# A nanobody at the surface of a cupin domain

The starting design was a nanobody modelled against a cupin type-2 domain-containing protein from the TACK group of archaea. All structures and binding effects described here were computed, and none was measured.

Target sequence: MIVRRIGNYKPFTTVDGCRIVEVIGMKTTKTKDVSVAYATVKPKQKTLTHNHEFVEVYVILKGRGVMYIDSESKPVKKGDNILIPAKKWHCIENTGKTNLKIMCICTPAFSKEKTKLRNL

Starting nanobody: QVQLQESGGGLVQPGGSLRLSCTASESIFSLYTVGWYRQISGKERELVARISPDGSSTDYSDSVKGRFTITRDNTKNTVYLQMNSLKRGDTAVYYCNAELDDEYFSANIWGQGTQVTVSS

In silico complex, binder last:
């Protein structure tokens, strides 16, 4: 049995200012089938637009924002679950005054090699 | 979908000056490390100068130190290369490069190049 607690792992910050901690996945548990990470987006910040060769789900744990997937956008808030199909360009914006906290689930597990940034 | 646009190349006499510009259409350009590279005919592409995202750190090849200055204006999404005291050996195609690499994201983008010719 593998039990992972958020507070026991070092976070890192991506170049867009998003604070991320992986608790299950290829870098932590060596799990290939799924990854679970927790992301924090500061007020007025927007993540870089990117896509994955894998499926992702965002579970909004706290705060509110706008989710962008390809040409669509939708307001999102605590309790919302967002399915991001593989190869869809996406980003999320924190439109609130407090941190936007998100659980990120990927299947297969997150892989940097299968992640692309939008061109400049 | 404009990536990087180089400009400012041309023909100049030895001892002259040119100013190269590298411009991106997206404000996220400010998150990238930007460099100027050159390819002298028949040789491998080589680093000329590099500047950090916030402009606080620069690096120069020995062959251009004291003559070339790299700067950036993130409000204009533009990086400049001021080339003074030009020599015939500076004749090359000059390329802009933008790099971004962290735990989750990676990008490496090249411009199309701009010709600099130093000749009398």
């Amino acid at each position: 049995m593998i039990v992972r607690r958020i507070g026991n792992y070092k976070p890192f910050t991506t170049v867009d200012g998003c604070r991320i901690v992986e608790v299950i996945g290829m870098k932590t548990t060596k799990t290939k089938d799924v990854s679970v990470a927790y992301a924090t987006v500061k007020p007025k910040q927007k993540t870089l637009t990117h896509n994955h060769e894998f499926v992702e789900v965002y579970v909004i744990l706290k705060g509110r924002g706008v989710m962008y997937i390809d040409s669509e956008s939708k307001p999102v808030k605590k309790g919302d679950n967002i399915l991001i199909p593989a190869k869809k360009w996406h980003c999320i914006e924190n439109t609130g005054k407090t941190n936007l906290k998100i659980m990120c689930i990927c299947t297969p597990a997150f892989s940097k090699e299968k992640t692309k940034l939008r061109n400049l | 979908q404009v990536q990087l646009q180089e400009s400012g190349g041309g023909l100049v006499q030895p001892g002259g000056s040119l100013r190269l510009s590298c411009t991106a259409s997206e404000s996220i350009f400010s998150l990238y490390t930007v460099g100027w590279y050159r390819q002298i005919s028949g040789k491998e592409r080589e680093l000329v100068a590099r500047i950090s995202p916030d402009g606080s750190s620069t690096d120069y090849s020995d062959s251009v130190k004291g003559r070339f200055t790299i700067t950036r204006d993130n409000t204009k999404n533009t990086v400049y290369l001021q080339m003074n005291s030009l020599k015939r050996g500076d004749t090359a195609v000059y390329y802009c490069n933008a790099e971004l690499d962290d735990e989750y994201f990676s990008a490496n983008i090249w411009g199309q190049g701009t010709q600099v010719t130093v000749s009398s």

Residues are numbered sequentially along each chain, without an antibody numbering scheme. The nanobody's CDR3 loop lay across the target's strands, with Y104 against target F12, T14, I20 and F110, and F105 against target T14, L48, H50, T115 and L117. Binder D101 formed a salt bridge with target K112, while binder D102 hydrogen-bonded to target V15 and K112. CDR1 and nearby framework residues gathered around L120, the last residue of the target chain.

Each step mutated the reference, meaning the best design so far. Mutations always refer to the nanobody.

## The CDR3 tip and CDR1

The first step combined F29Y in CDR1 with E103R and Y104F in CDR3, and predicted affinity fell sharply. No reliable pose emerged. Binder F29 had touched target L120, and binder E103 had met target F12 and K27. An arginine near that lysine could be repelled, but the mutations' effects could not be separated.

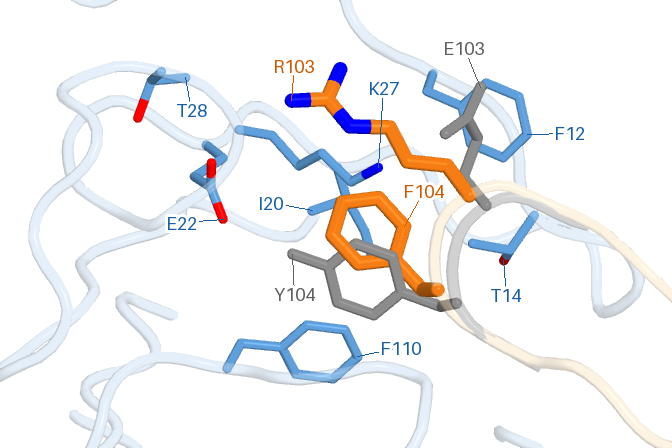
Y104F and E103R near target F12, I20, K27 and F110, with old side chains in gray, new ones in orange and target residues in blue. In every panel, a dashed line is a polar contact in that particular model; some don't hold up in repeat predictions, and the text doesn't count them.

D102L, E103D and Y104T together also gave a much poorer predicted binder, with no dependable placement. Leucine could not reproduce the aspartate's hydrogen bond to the backbone of target V15, and threonine offered far less surface than tyrosine to the patch around target F12. Either loss may have mattered.

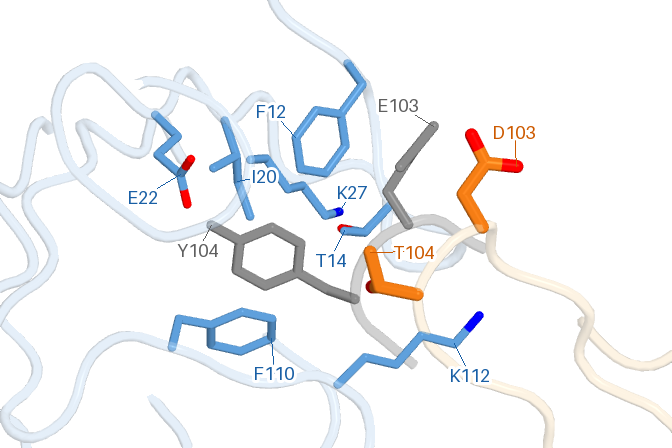
Y104T and E103D laid onto the earlier pose, near target F12, I20, K27 and F110.

I28T, alone in CDR1, was predicted to be advantageous. Isoleucine had touched target L48 and L120, whereas the smaller, more polar threonine touched only L48. The contacts did not explain the gain. This variant became the reference.

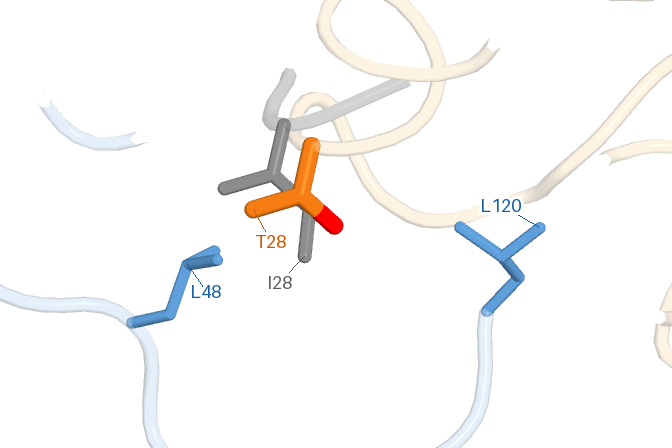
I28T beside target L48 and L120.

## CDR3 along the target's strands

With F105Y, S106Q and A107S, predicted affinity rose, and all three were carried forward. The tyrosine kept most of the phenylalanine's contacts and added a hydrogen bond to target D16, whose carboxylate is a natural partner for a hydroxyl. Binder Q106 and S107 settled against target K112 and L117, respectively, which their predecessors had only grazed. The unchanged binder Y104 also gained hydrogen bonds to target H50 and H52. The benefit plausibly came from this polar network, although it belonged to the mutations as a group.

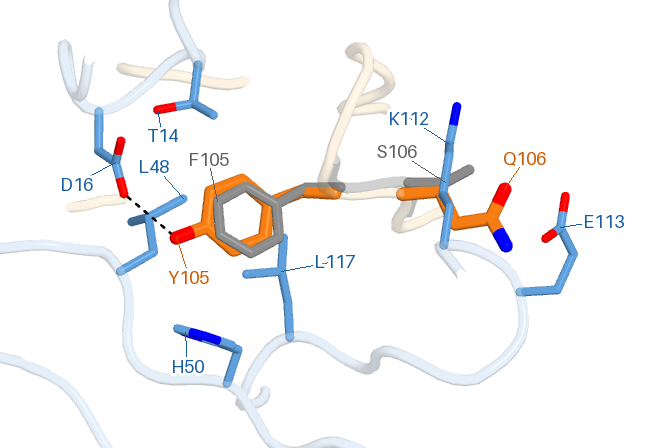
F105Y and S106Q among target D16, L48, H50, K112 and L117.

The combination of L31F, D101K and D102N was predicted to be severely damaging, and its position on the target was uncertain. Binder L31 had rested on target L48. The other mutations removed both negative charges near target K112 and replaced its salt-bridge partner with another lysine, making repulsion a reasonable suspect.

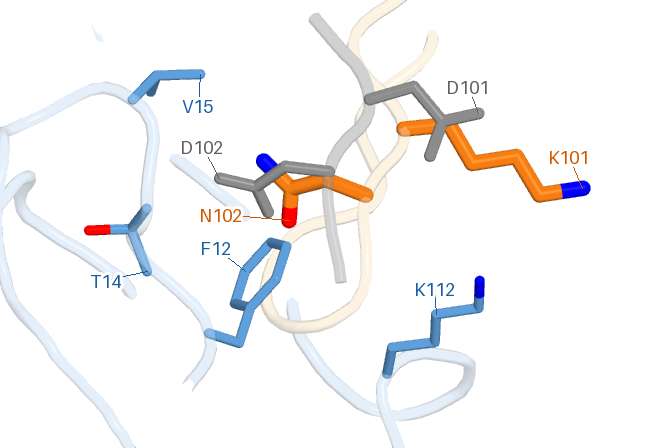
D102N and D101K near target F12, T14, V15 and K112.

A variant carrying E103D and Y105K was predicted to bind far worse and could not be placed reliably. Aspartate shortened the side chain that had touched target F12. Lysine might in principle pair with target D16, but it lacked the flat ring that had lain against target L48, H50 and L117.

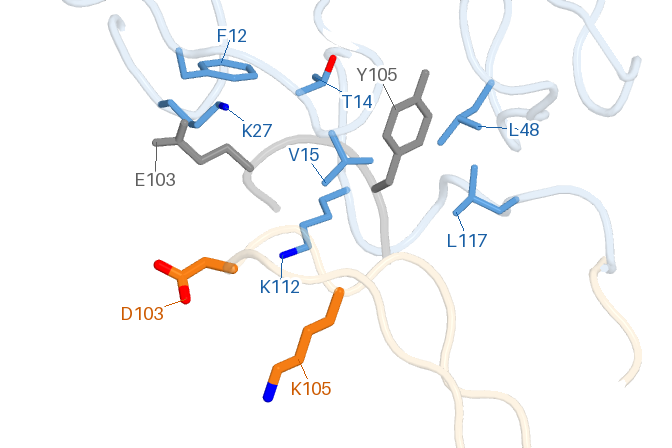
Y105K and E103D laid onto the earlier pose, near target F12, K27, L48 and L117.

Next came L100F, Y104R and Q106Y, which lowered predicted affinity. The phenylalanine still reached target V15 and L117. The arginine covered the patch around target F12 but lost the hydrogen bonds to target H50 and H52, and the new tyrosine only brushed target K112 and L117. Binder Y105 also let go of target D16. Covering the hydrophobic surface apparently did not make up for the missing polar interactions.

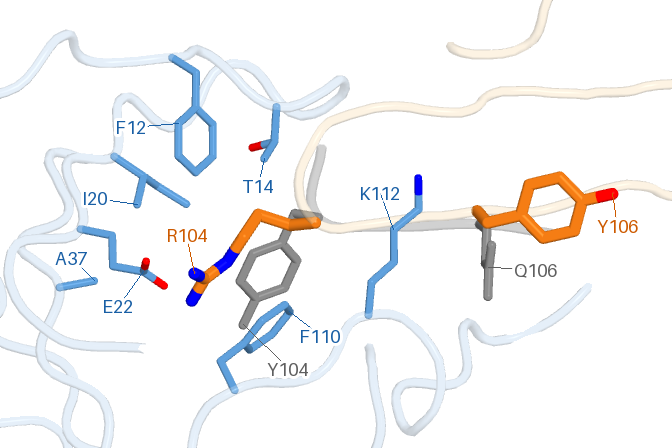
Y104R and Q106Y near target F12, T14, I20, F110 and K112.

## CDR1 and the flanks of CDR3

T28I, L31S and Y104S produced a far poorer predicted binder. The restored isoleucine touched target V15 and L48, but the serine at 31 lost L48. The serine at 104 merely skimmed the surface that tyrosine had covered and made no bonds to the histidines. A new salt bridge between binder E103 and target K27 evidently could not offset the combined losses.

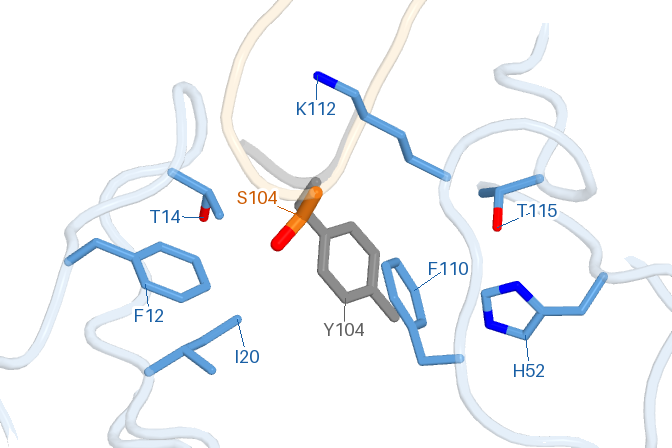
Y104S facing target F12, T14, I20, H52 and F110.

S30R in CDR1, paired with L100I in CDR3, was predicted to bind better and became the reference. Neither serine nor arginine at 30 made a lasting contact with the target, and isoleucine met the same target V15 and L117 as leucine had. Its branching near the backbone might have steadied the loop, but the contacts left the improvement unexplained.

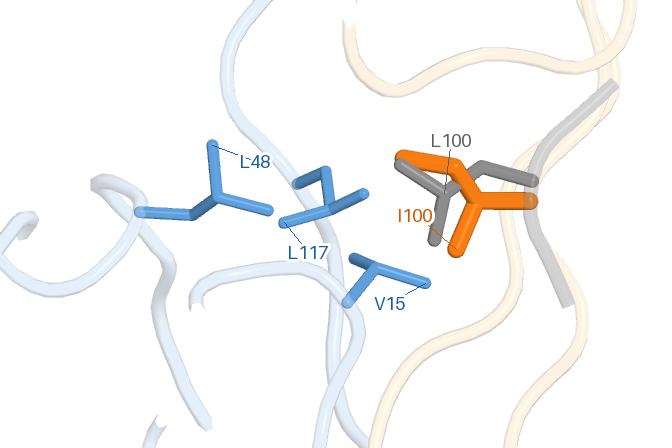
L100I near target V15, L48 and L117.

Predicted affinity dropped steeply with Y32H, D101V and Y104N. The histidine lost hold of target L120, valine could not form the salt bridge to target K112, and the short asparagine stayed on the hydrophobic patch without reaching target H50 or H52. Framework residues Q3 and A24 of the binder also lost their contacts at the target's chain end, so several regions suffered at once.

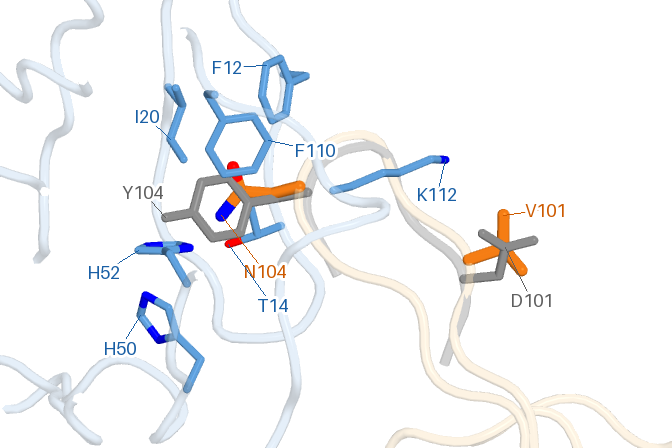
Y104N and D101V near target F12, H50, H52, F110 and K112.

Y32W by itself was predicted to be strongly damaging. Tyrosine had lain against target L120, whereas tryptophan made only a glancing contact with target L117. Binder Q3 and A24 again lost the chain end, although binder V2 and I109 picked up target L120 and N119, respectively. Since both a smaller and a larger ring accompanied this disruption, tyrosine probably had the particular shape needed to seat L120.

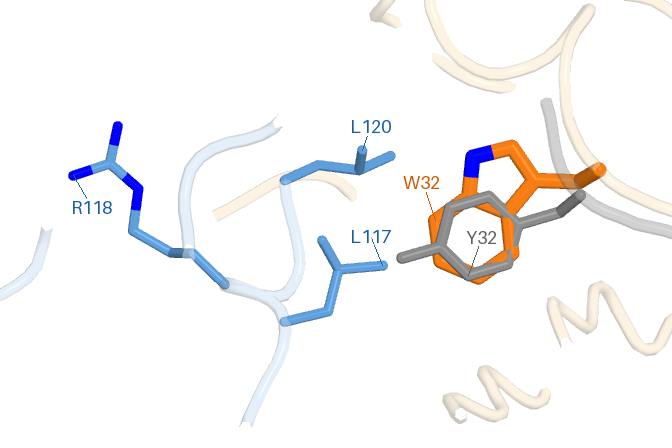
Y32W near target L117, R118 and L120.

## The central aromatic residues and their neighbours

The single mutation Y105M gave a poorer predicted binder. Methionine retained target T14, L48 and L117 but lost D16 and H50. Next door, binder Y104 lost its hydrogen bonds to target H50 and H52, suggesting that residue 105 helped position its neighbour.

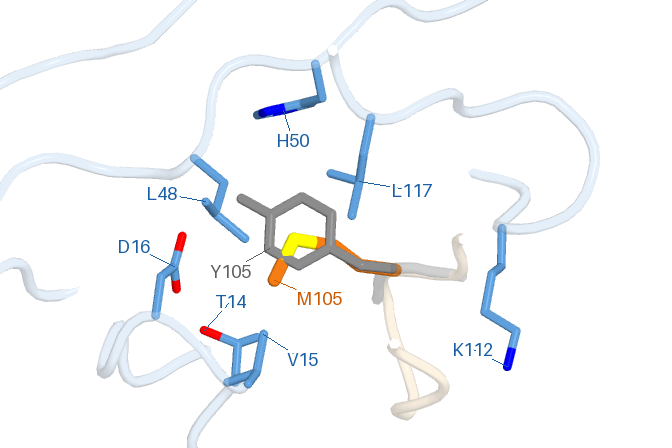
Y105M among target T14, D16, L48, H50 and L117.

Y104E with Q106W was predicted to bind much worse, and no credible pose was found. Glutamate would have brought a charge to the largely nonpolar site around target F12, I20 and F110, while tryptophan added bulk where glutamine had met target K112. Either could have disturbed the fit.

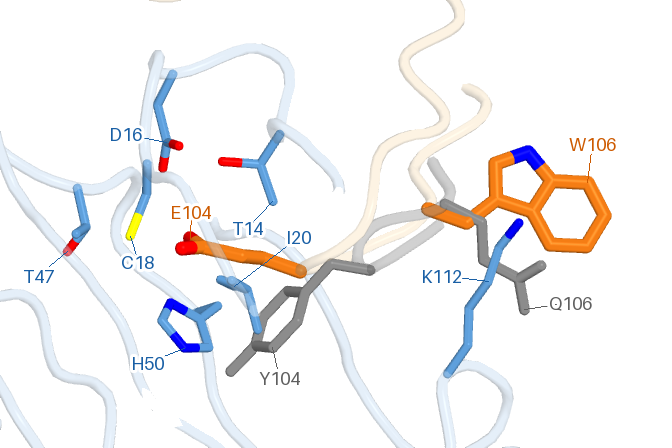
Y104E and Q106W laid onto the earlier pose, near target T14, D16, I20, H50 and K112.

When Y105W was tried alone, predicted affinity fell. Tryptophan still hydrogen-bonded to target D16, but it exchanged contact with target L48 for T115, and binder Y104 again lost its bonds to the histidines. A bond to D16 was therefore not sufficient. Phenylalanine, methionine and tryptophan at 105 had all appeared without those histidine bonds, which suggests that the two tyrosines worked as a pair.

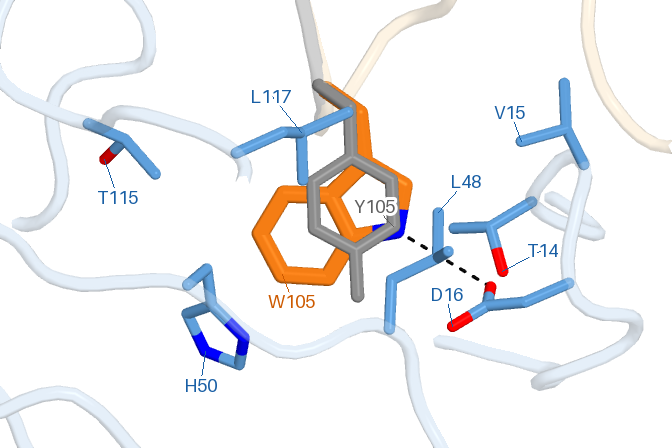
Y105W among target D16, L48, H50, T115 and L117.

D102N and Q106D together were predicted to be highly damaging, leaving the binding mode unresolved. Asparagine resembles aspartate in shape but is a weaker acceptor for a backbone NH such as that of target V15. Placing an acid at 106, near target K112, did not rescue the design, and may itself have contributed to the loss.

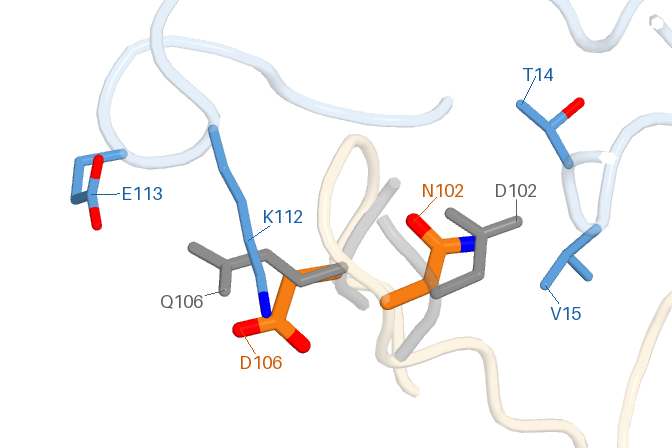
D102N and Q106D near target T14, V15, K112 and E113.

The reversion S107A was predicted to be tolerated, with essentially no change, and the reference kept its serine. Both small residues touched target L117. The hydroxyl thus seemed dispensable, pointing to F105Y, S106Q or both as the likelier source of their earlier shared gain.

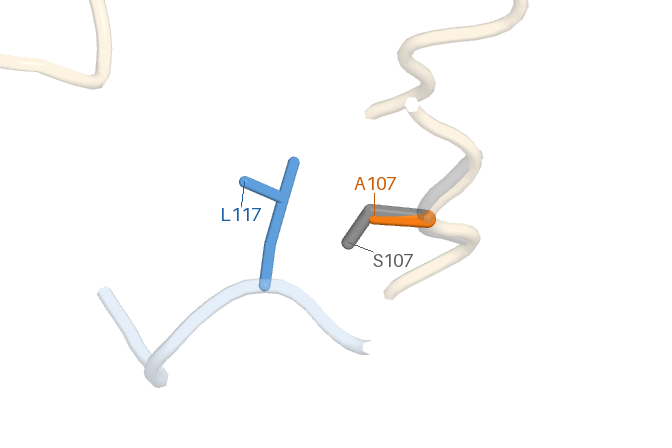
S107A beside target L117.

With I100P, D101E and Y105W, predicted affinity fell a long way and no trustworthy pose remained. Y105W alone had carried a smaller penalty, so the other mutations probably added to it. Proline could have distorted the loop beside target V15 and L117, and the longer glutamate could have misaligned the salt bridge to target K112.

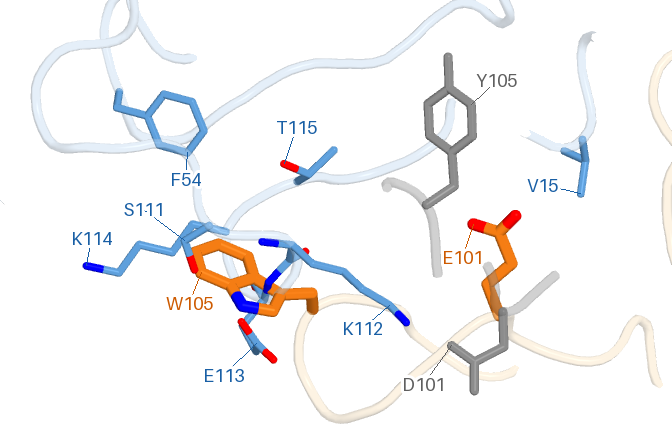
Y105W and D101E laid onto the earlier pose, near target V15, K112, E113 and T115.

## The whole interface

The best design carried I28T, S30R, L100I, F105Y, S106Q and A107S. It was predicted to bind far better than the starting nanobody, although confidence in its modelled interface was moderate.

Final nanobody: QVQLQESGGGLVQPGGSLRLSCTASESTFRLYTVGWYRQISGKERELVARISPDGSSTDYSDSVKGRFTITRDNTKNTVYLQMNSLKRGDTAVYYCNAEIDDEYYQSNIWGQGTQVTVSS

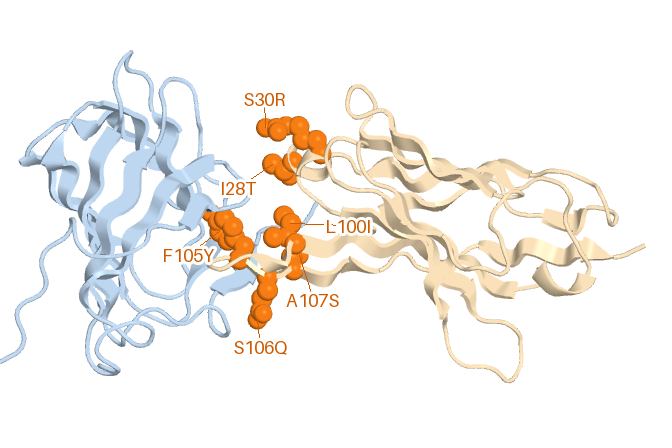
The final complex, with the target in pale blue, the nanobody in pale orange and side chains that differ from the start as orange spheres.

For this target, the predictions favored adjacent tyrosines in CDR3, combining broad nonpolar contact with well-placed hydrogen bonds. Binder Y104 covered target F12, T14, I20 and F110 while bonding to H50 and H52, and binder Y105 lay across target L48, H50 and L117 while bonding to D16. The evidence was more direct at 105, since 104 was never mutated alone.

Around this pair, the predictions favored aspartates at binder 101 and 102 for target K112 and the V15 backbone, and glutamate at 103, although these too were changed only in combinations. The best design also had an aliphatic residue at 100 and glutamine at 106, and either serine or alanine served at 107. In CDR1, tyrosine at 32 was preferred against target L120, and threonine was preferred to isoleucine at 28, beside target L48.

The changes to avoid, as far as these predictions reached, were replacing either central tyrosine, removing or reversing the negative charges at 101 and 102, and altering the ring at 32 that helped hold the end of the target chain.